A nanobody against a Flexistipes response regulator domain

The target is a response regulatory domain-containing protein from Flexistipes, and the binder is a nanobody, numbered sequentially along its chain. All structures and binding effects described here come from computation rather than measurement.

Target sequence: MKILLVDDEKHFKNIFSILSRKYKFQFECAENIKEAIRLIKLHNFDLAVIDYSLPDGNGTELNRFIKLNHPSLKTALSTGYTDMVENTANGDFDYYIRKDRIVLFMEKHLNN

Starting design: EVQLVESGGGLVQAGGSLRLSCVASGISISDANMAWYRQPPGNERDWVATIIDGRLFYADSVKGRFTVSRDNAKNTLYLQMNSLEPEDTATYYCWDSSRKIWGQGTLVTVSS

Folding the sequences together gives this model.
Amino acid sequence: MKILLVDDEKHFKNIFSILSRKYKFQFECAENIKEAIRLIKLHNFDLAVIDYSLPDGNGTELNRFIKLNHPSLKTALSTGYTDMVENTANGDFDYYIRKDRIVLFMEKHLNN
Amino acid sequence: EVQLVESGGGLVQAGGSLRLSCVASGISISDANMAWYRQPPGNERDWVATIIDGRLFYADSVKGRFTVSRDNAKNTLYLQMNSLEPEDTATYYCWDSSRKIWGQGTLVTVSS
């Protein structure tokens, strides 16, 4: 299983590195939308975990690109308490997760 | 408005211990994704430790010496630092990843 993490916070890359050894998955990390698109064109990902707030836009912009161009790539939106989560409830993402629950989500997703 | 205020820094001899506190106001941190970072003099901020989903993650350089804990009644995140080394000298910052808020930092100086 190969996962794309799209998040500009250094500690999430480190956390995913630890998780990848424990649950034996591969991942790449992008810190912005532009880099995420580059990696998606280079690699075949099974899941993209996308932070809502990114330096060059928001995660819904990246999701639109993915759904149009890479429809088999599953997407999970990671949001904080101040994000407009209810505005994304129309089903544009395959999963909606609170950012503070991202480790629990990964453990559930990877164990089955 | 959310604020994070670190305290407990100071001068300590090598091999000594300190406990840092990060008091949150304006929010509850009981479910928050929280991290400690440190900025050594003249360097970038480095990740130290994270608490997320009740799980603890540590940088290799501090694993076994530092412990993160949280007191929900006091709305406070702690960093217990044992077996301190001169290389641990830095300004230590508390970070709320869910809300992307930094504290002001507290200086730790470890003398040889």

The starting design lies across target helices and neighbouring loops. In CDR2, Phe57 rests on the target's Ile15, Ile18, Leu19 and Val103, Ile52 meets Asp100 and Val103, and Asp53 and Arg55 form salt bridges with Arg101 and Glu107. In CDR3, Trp95 and Ser97 hydrogen-bond to the target's Glu9, while Arg99 lies against Tyr81. Framework Tyr37 and Trp47 flank the target's His11. Each variant is compared with its parent, the best design up to that point.

If p.Asp31Asn/p.Ile52Asp/p.Asp53Glu is introduced, binding is predicted to weaken sharply. No reliable pose emerges. In the parent, Asp31 of CDR1 only grazes the target, while Asp53 pairs with the target's Arg101 and bonds to the backbone of Val103 and Leu104. An aspartate at binder position 52 would put negative charge beside the target's Asp100 and remove a greasy partner for Val103, a plausible but unisolated cause.

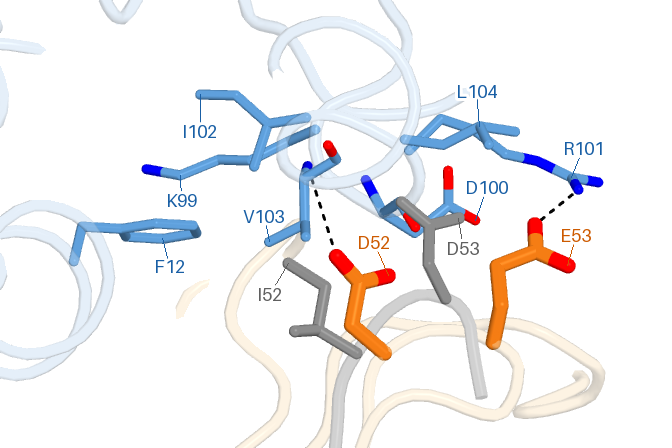
The substitutions p.Ile52Asp/p.Asp53Glu near target Asp100, Arg101, Val103 and Leu104, with old side chains gray, new ones orange and target residues blue. Throughout, dashed lines are the polar contacts of just the one model drawn; a bond that most other predictions lack is treated as absent in the text.

For p.Asn33Tyr/p.Ser98Ala, the computed result is that binding deteriorates. In CDR1, Asn33 touches only the target's Asp100, whereas tyrosine also reaches Phe12 and Lys99 and hydrogen-bonds to His11. Ala98 in CDR3 gains a backbone hydrogen bond with the target's Tyr81. However, the binder's Trp95 and Ser97 both lose their bonds to Glu9, which may outweigh these gains.

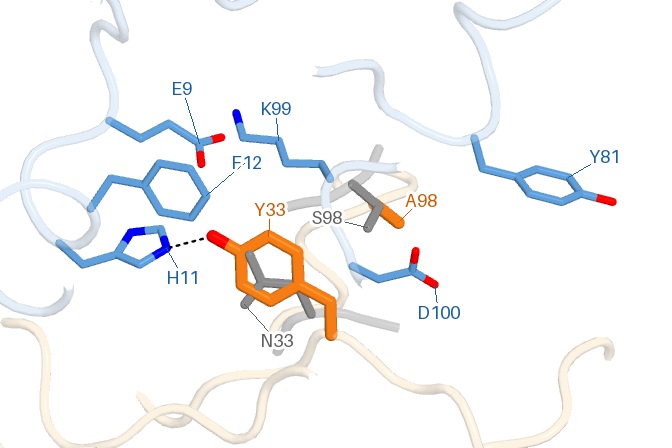
The substitutions p.Asn33Tyr/p.Ser98Ala among target Glu9, His11, Phe12 and Tyr81.

Checked in silico, p.Asn33His/p.Ser98Gln/p.Arg99Met looks like an upgrade. His33 trades asparagine's contact with the target's Asp100 for a hydrogen bond to His11 and packing against His11 and Phe12. Gln98 lies against the target's Tyr81, which serine only brushed, and Met99 keeps arginine's contact with that ring. Three hydrogen bonds disappear elsewhere, but Ser97 still holds the target's Glu9. Fuller cover of these aromatic residues may explain the gain, and all three substitutions pass into the new parent.

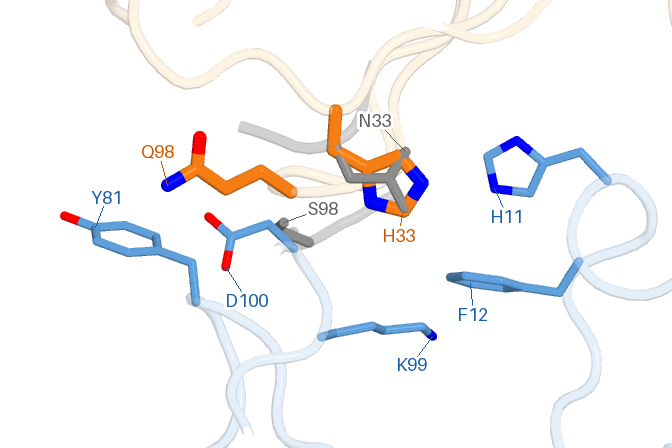
The substitutions p.Asn33His/p.Ser98Gln beside target His11, Phe12 and Tyr81.

With p.Phe57Tyr/p.Ser97Trp, binding drops steeply, according to the model. The complex cannot be placed with confidence. Tyrosine would bring a hydroxyl to the hydrocarbon patch under the binder's Phe57, and tryptophan would put a large ring where little Ser97 bonds to the target's Glu9. Either could be responsible.

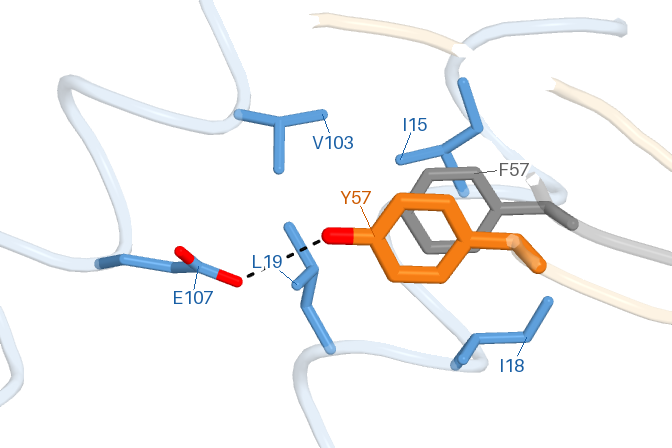
The substitution p.Phe57Tyr against target Ile15, Ile18, Leu19 and Val103.

The prediction for p.Ala35Thr/p.Asp53Asn places it above the parent. Position 35, in CDR1, has only marginal contact with the target's His11 before and after. Asn53 gives up aspartate's salt bridge to the target's Arg101 and its bond to the Leu104 backbone. Elsewhere, the binder's Trp95 regains Glu9, and Tyr37 gains a hydrogen bond to His11 as Thr50 loses one. Removing a negative charge near the target's Asp100 might help, but the contacts give no clear explanation. Both substitutions are carried forward.

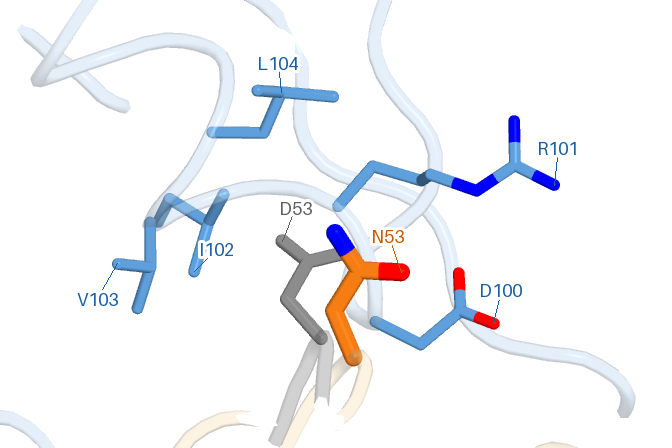
The substitution p.Asp53Asn near target Asp100, Arg101 and Leu104.

For p.Thr35Val/p.Phe57Met, the predicted binding outlook is strongly negative. No dependable pose is found. Valine removes a hydroxyl from a binder position that hardly meets the target. Methionine remains hydrophobic, but its flexible chain may be a poor replacement for the broad, flat ring that spans the target's Ile15, Ile18, Leu19 and Val103.

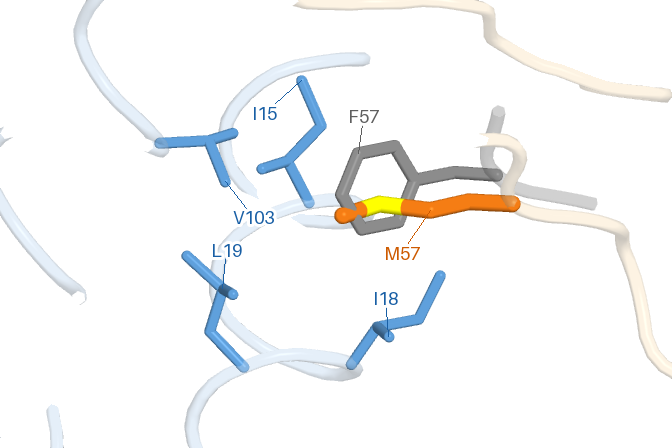
The substitution p.Phe57Met facing target Ile15, Ile18, Leu19 and Val103.

If the parent receives p.Asn53Ser/p.Arg55Phe, binding is expected to weaken. Ser53 improves on asparagine's faint contacts, bonding to the backbone of the target's Asp100 and touching Leu104. Phe55 lies against the target's Val103, Leu104 and Glu107, but cannot form arginine's salt bridge with that glutamate. The added packing may not repay the lost charge pair.

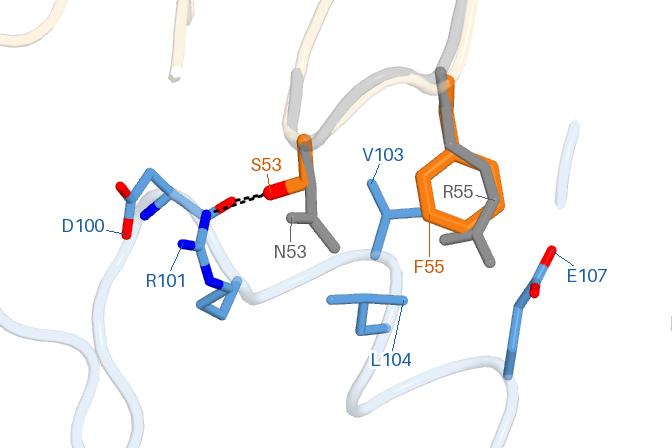
The substitutions p.Asn53Ser/p.Arg55Phe beside target Asp100, Val103, Leu104 and Glu107.

The modelled verdict on p.His33Phe/p.Ile52Lys/p.Asn53Glu is that binding deteriorates severely. The pose is too uncertain to interpret. Phenylalanine cannot make the hydrogen bond from His33 to the target's His11, and glutamate returns negative charge to binder position 53. Lysine could in principle pair with the target's Asp100, but Ile52 also nestles against Phe12 and Val103, poor neighbours for a charge.

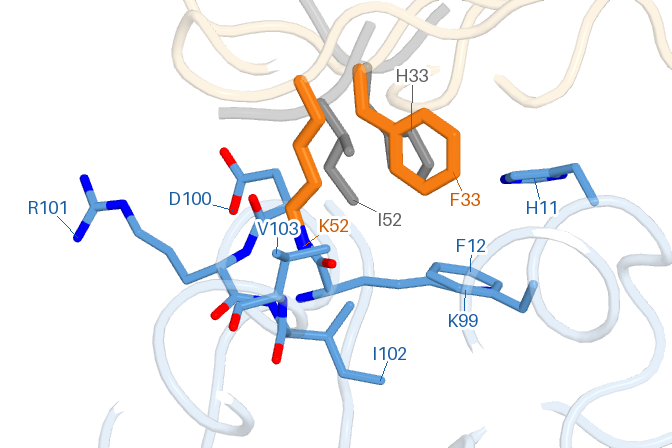
The substitutions p.His33Phe/p.Ile52Lys, laid onto the parent's pose, near target His11, Phe12, Asp100 and Val103.

Examined computationally, p.Ile52Lys/p.Gln98Phe looks like a major downgrade. Again no credible pose results. Phenylalanine would forfeit any side-chain hydrogen bonding at position 98, where the parent's glutamine packs against the target's Tyr81 and bonds to its backbone. Lys52 is shared with the previous variant, which strengthens the suspicion that this site needs a nonpolar residue.

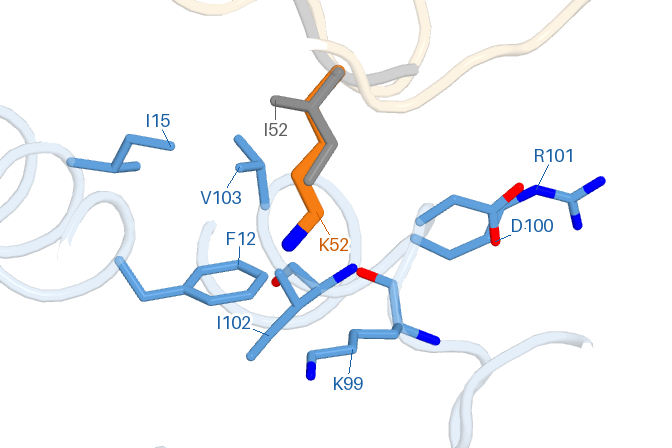
The substitution p.Ile52Lys, laid onto the parent's pose, among target Phe12, Asp100 and Val103.

With p.Asp31Arg/p.Gln98Arg, modelled binding rises. Arg98 keeps the packing against the target's Tyr81, though not glutamine's backbone bond. Arg31, replacing an aspartate that skimmed the target's Asp100, comes close to the like charge of Arg101, and the binder's Tyr37 loses one bond to His11. These contacts do not explain the gain, although arginine's long chain and flat tip generally suit an aromatic face. Both arginines join the parent.

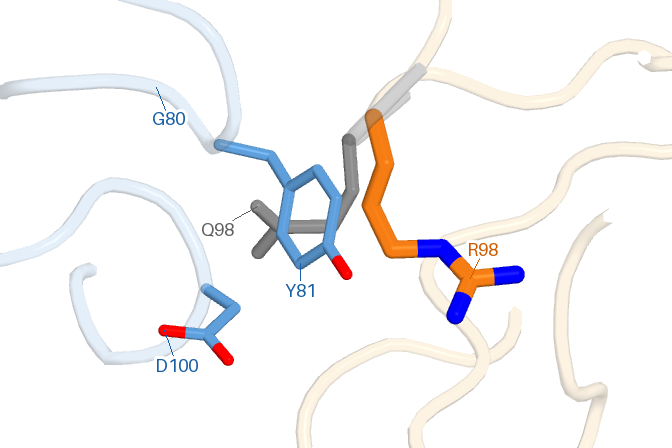
The substitution p.Gln98Arg near target Gly80, Tyr81 and Asp100.

Computation ranks p.His33Gln/p.Ile52His/p.Lys100Gln far below the parent. It yields no trustworthy pose. In CDR3, Gln100 would relieve the binder lysine's closeness to the target's Lys99. However, Gln33 removes the ring that meets the target's His11 and Phe12, and His52 brings polarity to the adjoining nonpolar contact. Any benefit from the charge change is hidden.

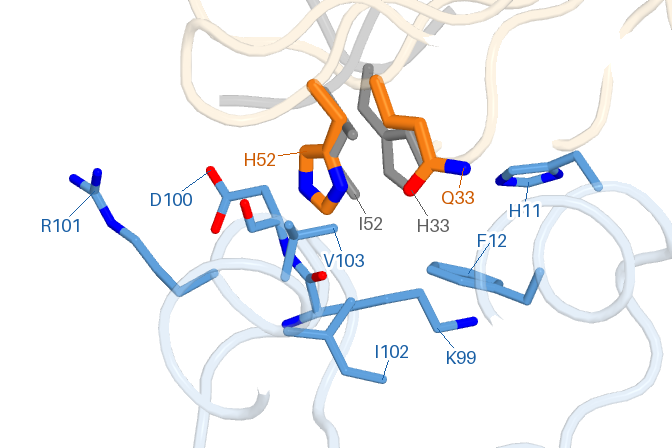
The substitutions p.His33Gln/p.Ile52His, laid onto the parent's pose, beside target His11, Phe12, Asp100 and Val103.

The computed outlook for p.Arg55Lys/p.Phe57Leu/p.Lys100Leu is very poor. The binder has no well-defined placement. Lys55 preserves the charge that pairs with the target's Glu107, but with shorter reach, and Leu100 removes the charge near the target's Lys99. Leu57 offers less surface than phenylalanine to the target's Ile15, Ile18 and Val103, suggesting again that hydrophobicity alone is insufficient there.

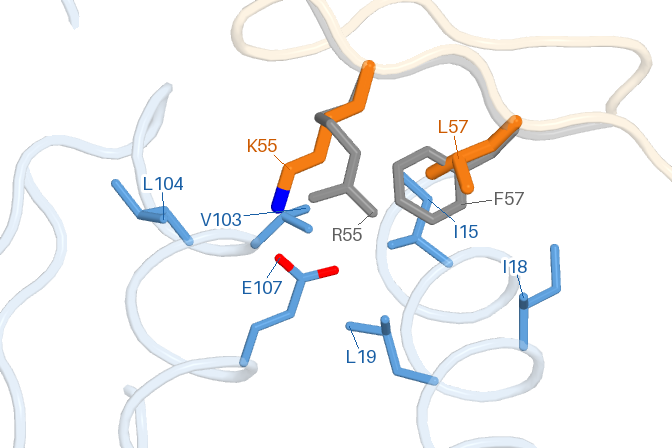
The substitutions p.Arg55Lys/p.Phe57Leu, laid onto the parent's pose, facing target Ile15, Ile18, Val103 and Glu107.

If p.Thr50Ile/p.Ser97Arg is introduced, binding is predicted to weaken greatly. No convincing complex forms in the model. Isoleucine enlarges the CDR2 residue that touches the target's Ile15, and arginine replaces the serine bonded to Glu9. Both look chemically complementary, so crowding is a reasonable inference, consistent with the variant carrying tryptophan at binder position 97.

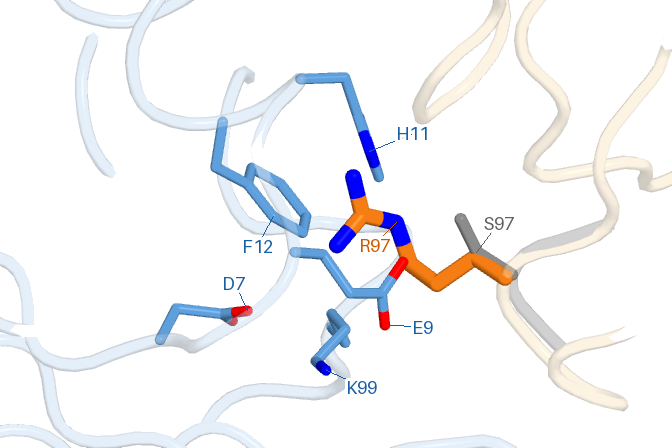
The substitution p.Ser97Arg, laid onto the parent's pose, near target Asp7, Glu9, His11 and Lys99.

For p.Ile52Trp/p.Arg55Thr, the upshot is a large predicted loss of binding. The pose is again unresolved. Tryptophan is largely nonpolar but may be too bulky for isoleucine's place among the target's Phe12, Asp100 and Val103. Thr55, short and neutral, cannot keep the salt bridge to the target's Glu107.

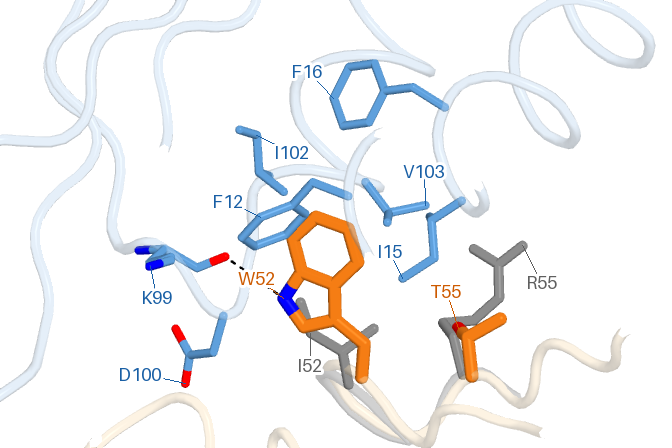
The substitutions p.Ile52Trp/p.Arg55Thr, with target Phe12, Ile15, Asp100 and Val103.

Assessed in silico, p.Arg55Asn/p.Tyr58Gln looks like a substantial downgrade. Asn55 escapes the like charge of the target's Lys22, but loses the Glu107 salt bridge and merely brushes Val103. Position 58, also in CDR2, scarcely touches the target's Ile18 in either form. The binder's Ile52 also loses Phe12, and framework Asp60 loses a salt bridge with Arg21. New contacts with the target's His11 apparently fail to compensate for this loosening around CDR2.

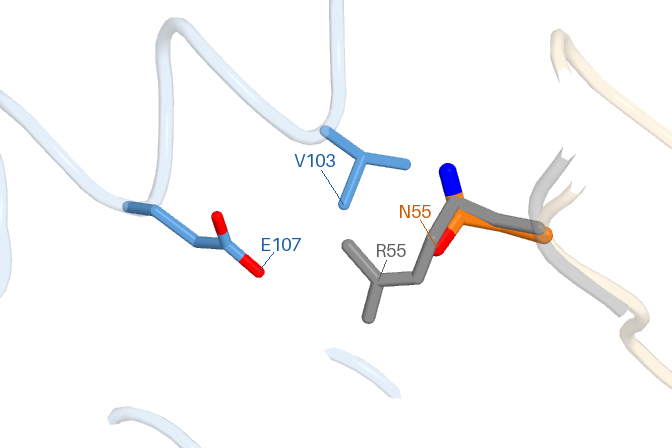
The substitution p.Arg55Asn beside target Val103 and Glu107.

With p.Asn53Ser/p.Arg98Tyr, binding falls in the model. Ser53 exchanges asparagine's packing against the target's Arg101 for contact with Leu104 and a bond to the Asp100 backbone. Tyr98 stays on the target's Tyr81 and adds packing and a hydrogen bond to Asp100. The contacts look richer and do not account for the decline, although the lost positive charge may matter.

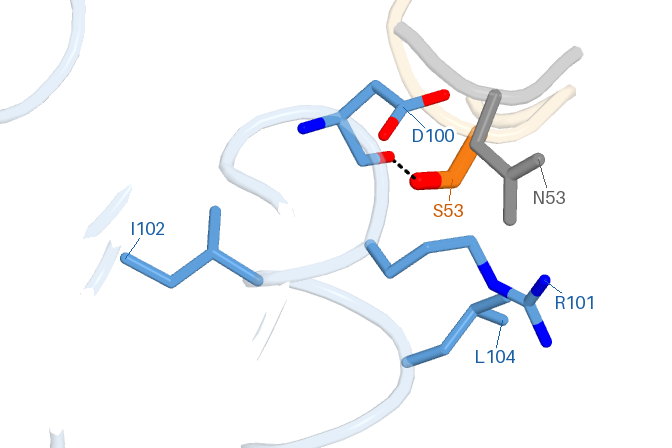
The substitution p.Asn53Ser among target Asp100, Arg101 and Leu104.

The calculation puts p.Asn53Ser/p.Phe57Trp well below the parent, by a wide margin. Ser53 again leaves the target's Arg101 for the Asp100 backbone. Trp57 keeps phenylalanine's contacts with the target's Ile15, Ile18 and Val103 and adds Leu19. The larger ring may fit less comfortably despite touching more, but serine appears only in variants that rank below their parents and may share responsibility.

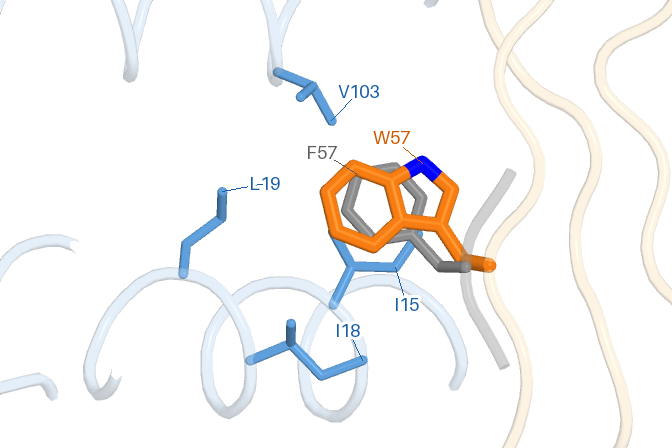
The substitution p.Phe57Trp against target Ile15, Ile18, Leu19 and Val103.

The best design overall is therefore the parent established by p.Asp31Arg/p.Gln98Arg. Relative to the start it carries p.Asp31Arg/p.Asn33His/p.Ala35Thr/p.Asp53Asn/p.Ser98Arg/p.Arg99Met. Its predicted binding is far better, and its interface is modelled with confidence.

Final design: EVQLVESGGGLVQAGGSLRLSCVASGISISRAHMTWYRQPPGNERDWVATIINGRLFYADSVKGRFTVSRDNAKNTLYLQMNSLEPEDTATYYCWDSRMKIWGQGTLVTVSS

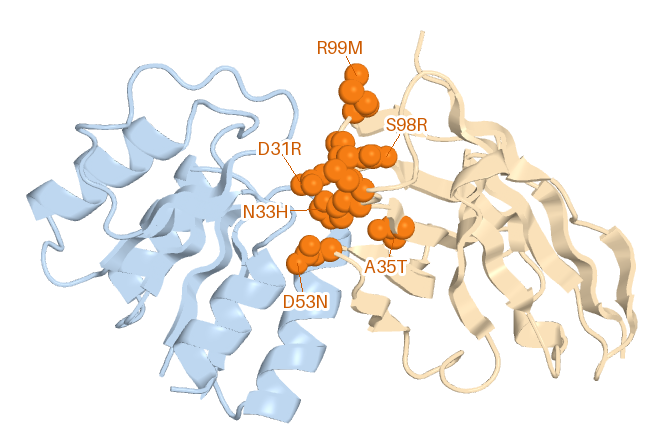
The whole final complex, with the target pale blue, the binder pale orange and side chains that differ from the start as orange spheres.

The predictions favor a closely fitted nonpolar centre in CDR2: Phe57 over the target's Ile15, Ile18 and Val103, and Ile52 against Phe12 and Val103, supported by Thr50 and Trp47. Around it, they favor Arg55 paired with the target's Glu107, a small hydrogen-bonding Ser97 alongside Trp95 at Glu9, and His33 meeting His11 and Phe12. The favored designs also place long side chains, such as Arg98 and Met99, against the target's Tyr81, and a neutral asparagine at binder position 53.

The predictions disfavor charge or extra bulk at binder position 52, every tested replacement of Phe57 or Arg55, large residues at 97 and serine at 53. Because substitutions always come in groups, these preferences are inferred from recurring patterns. Throughout, preserving the central fit and the polar contacts around it appears to matter more than adding contacts.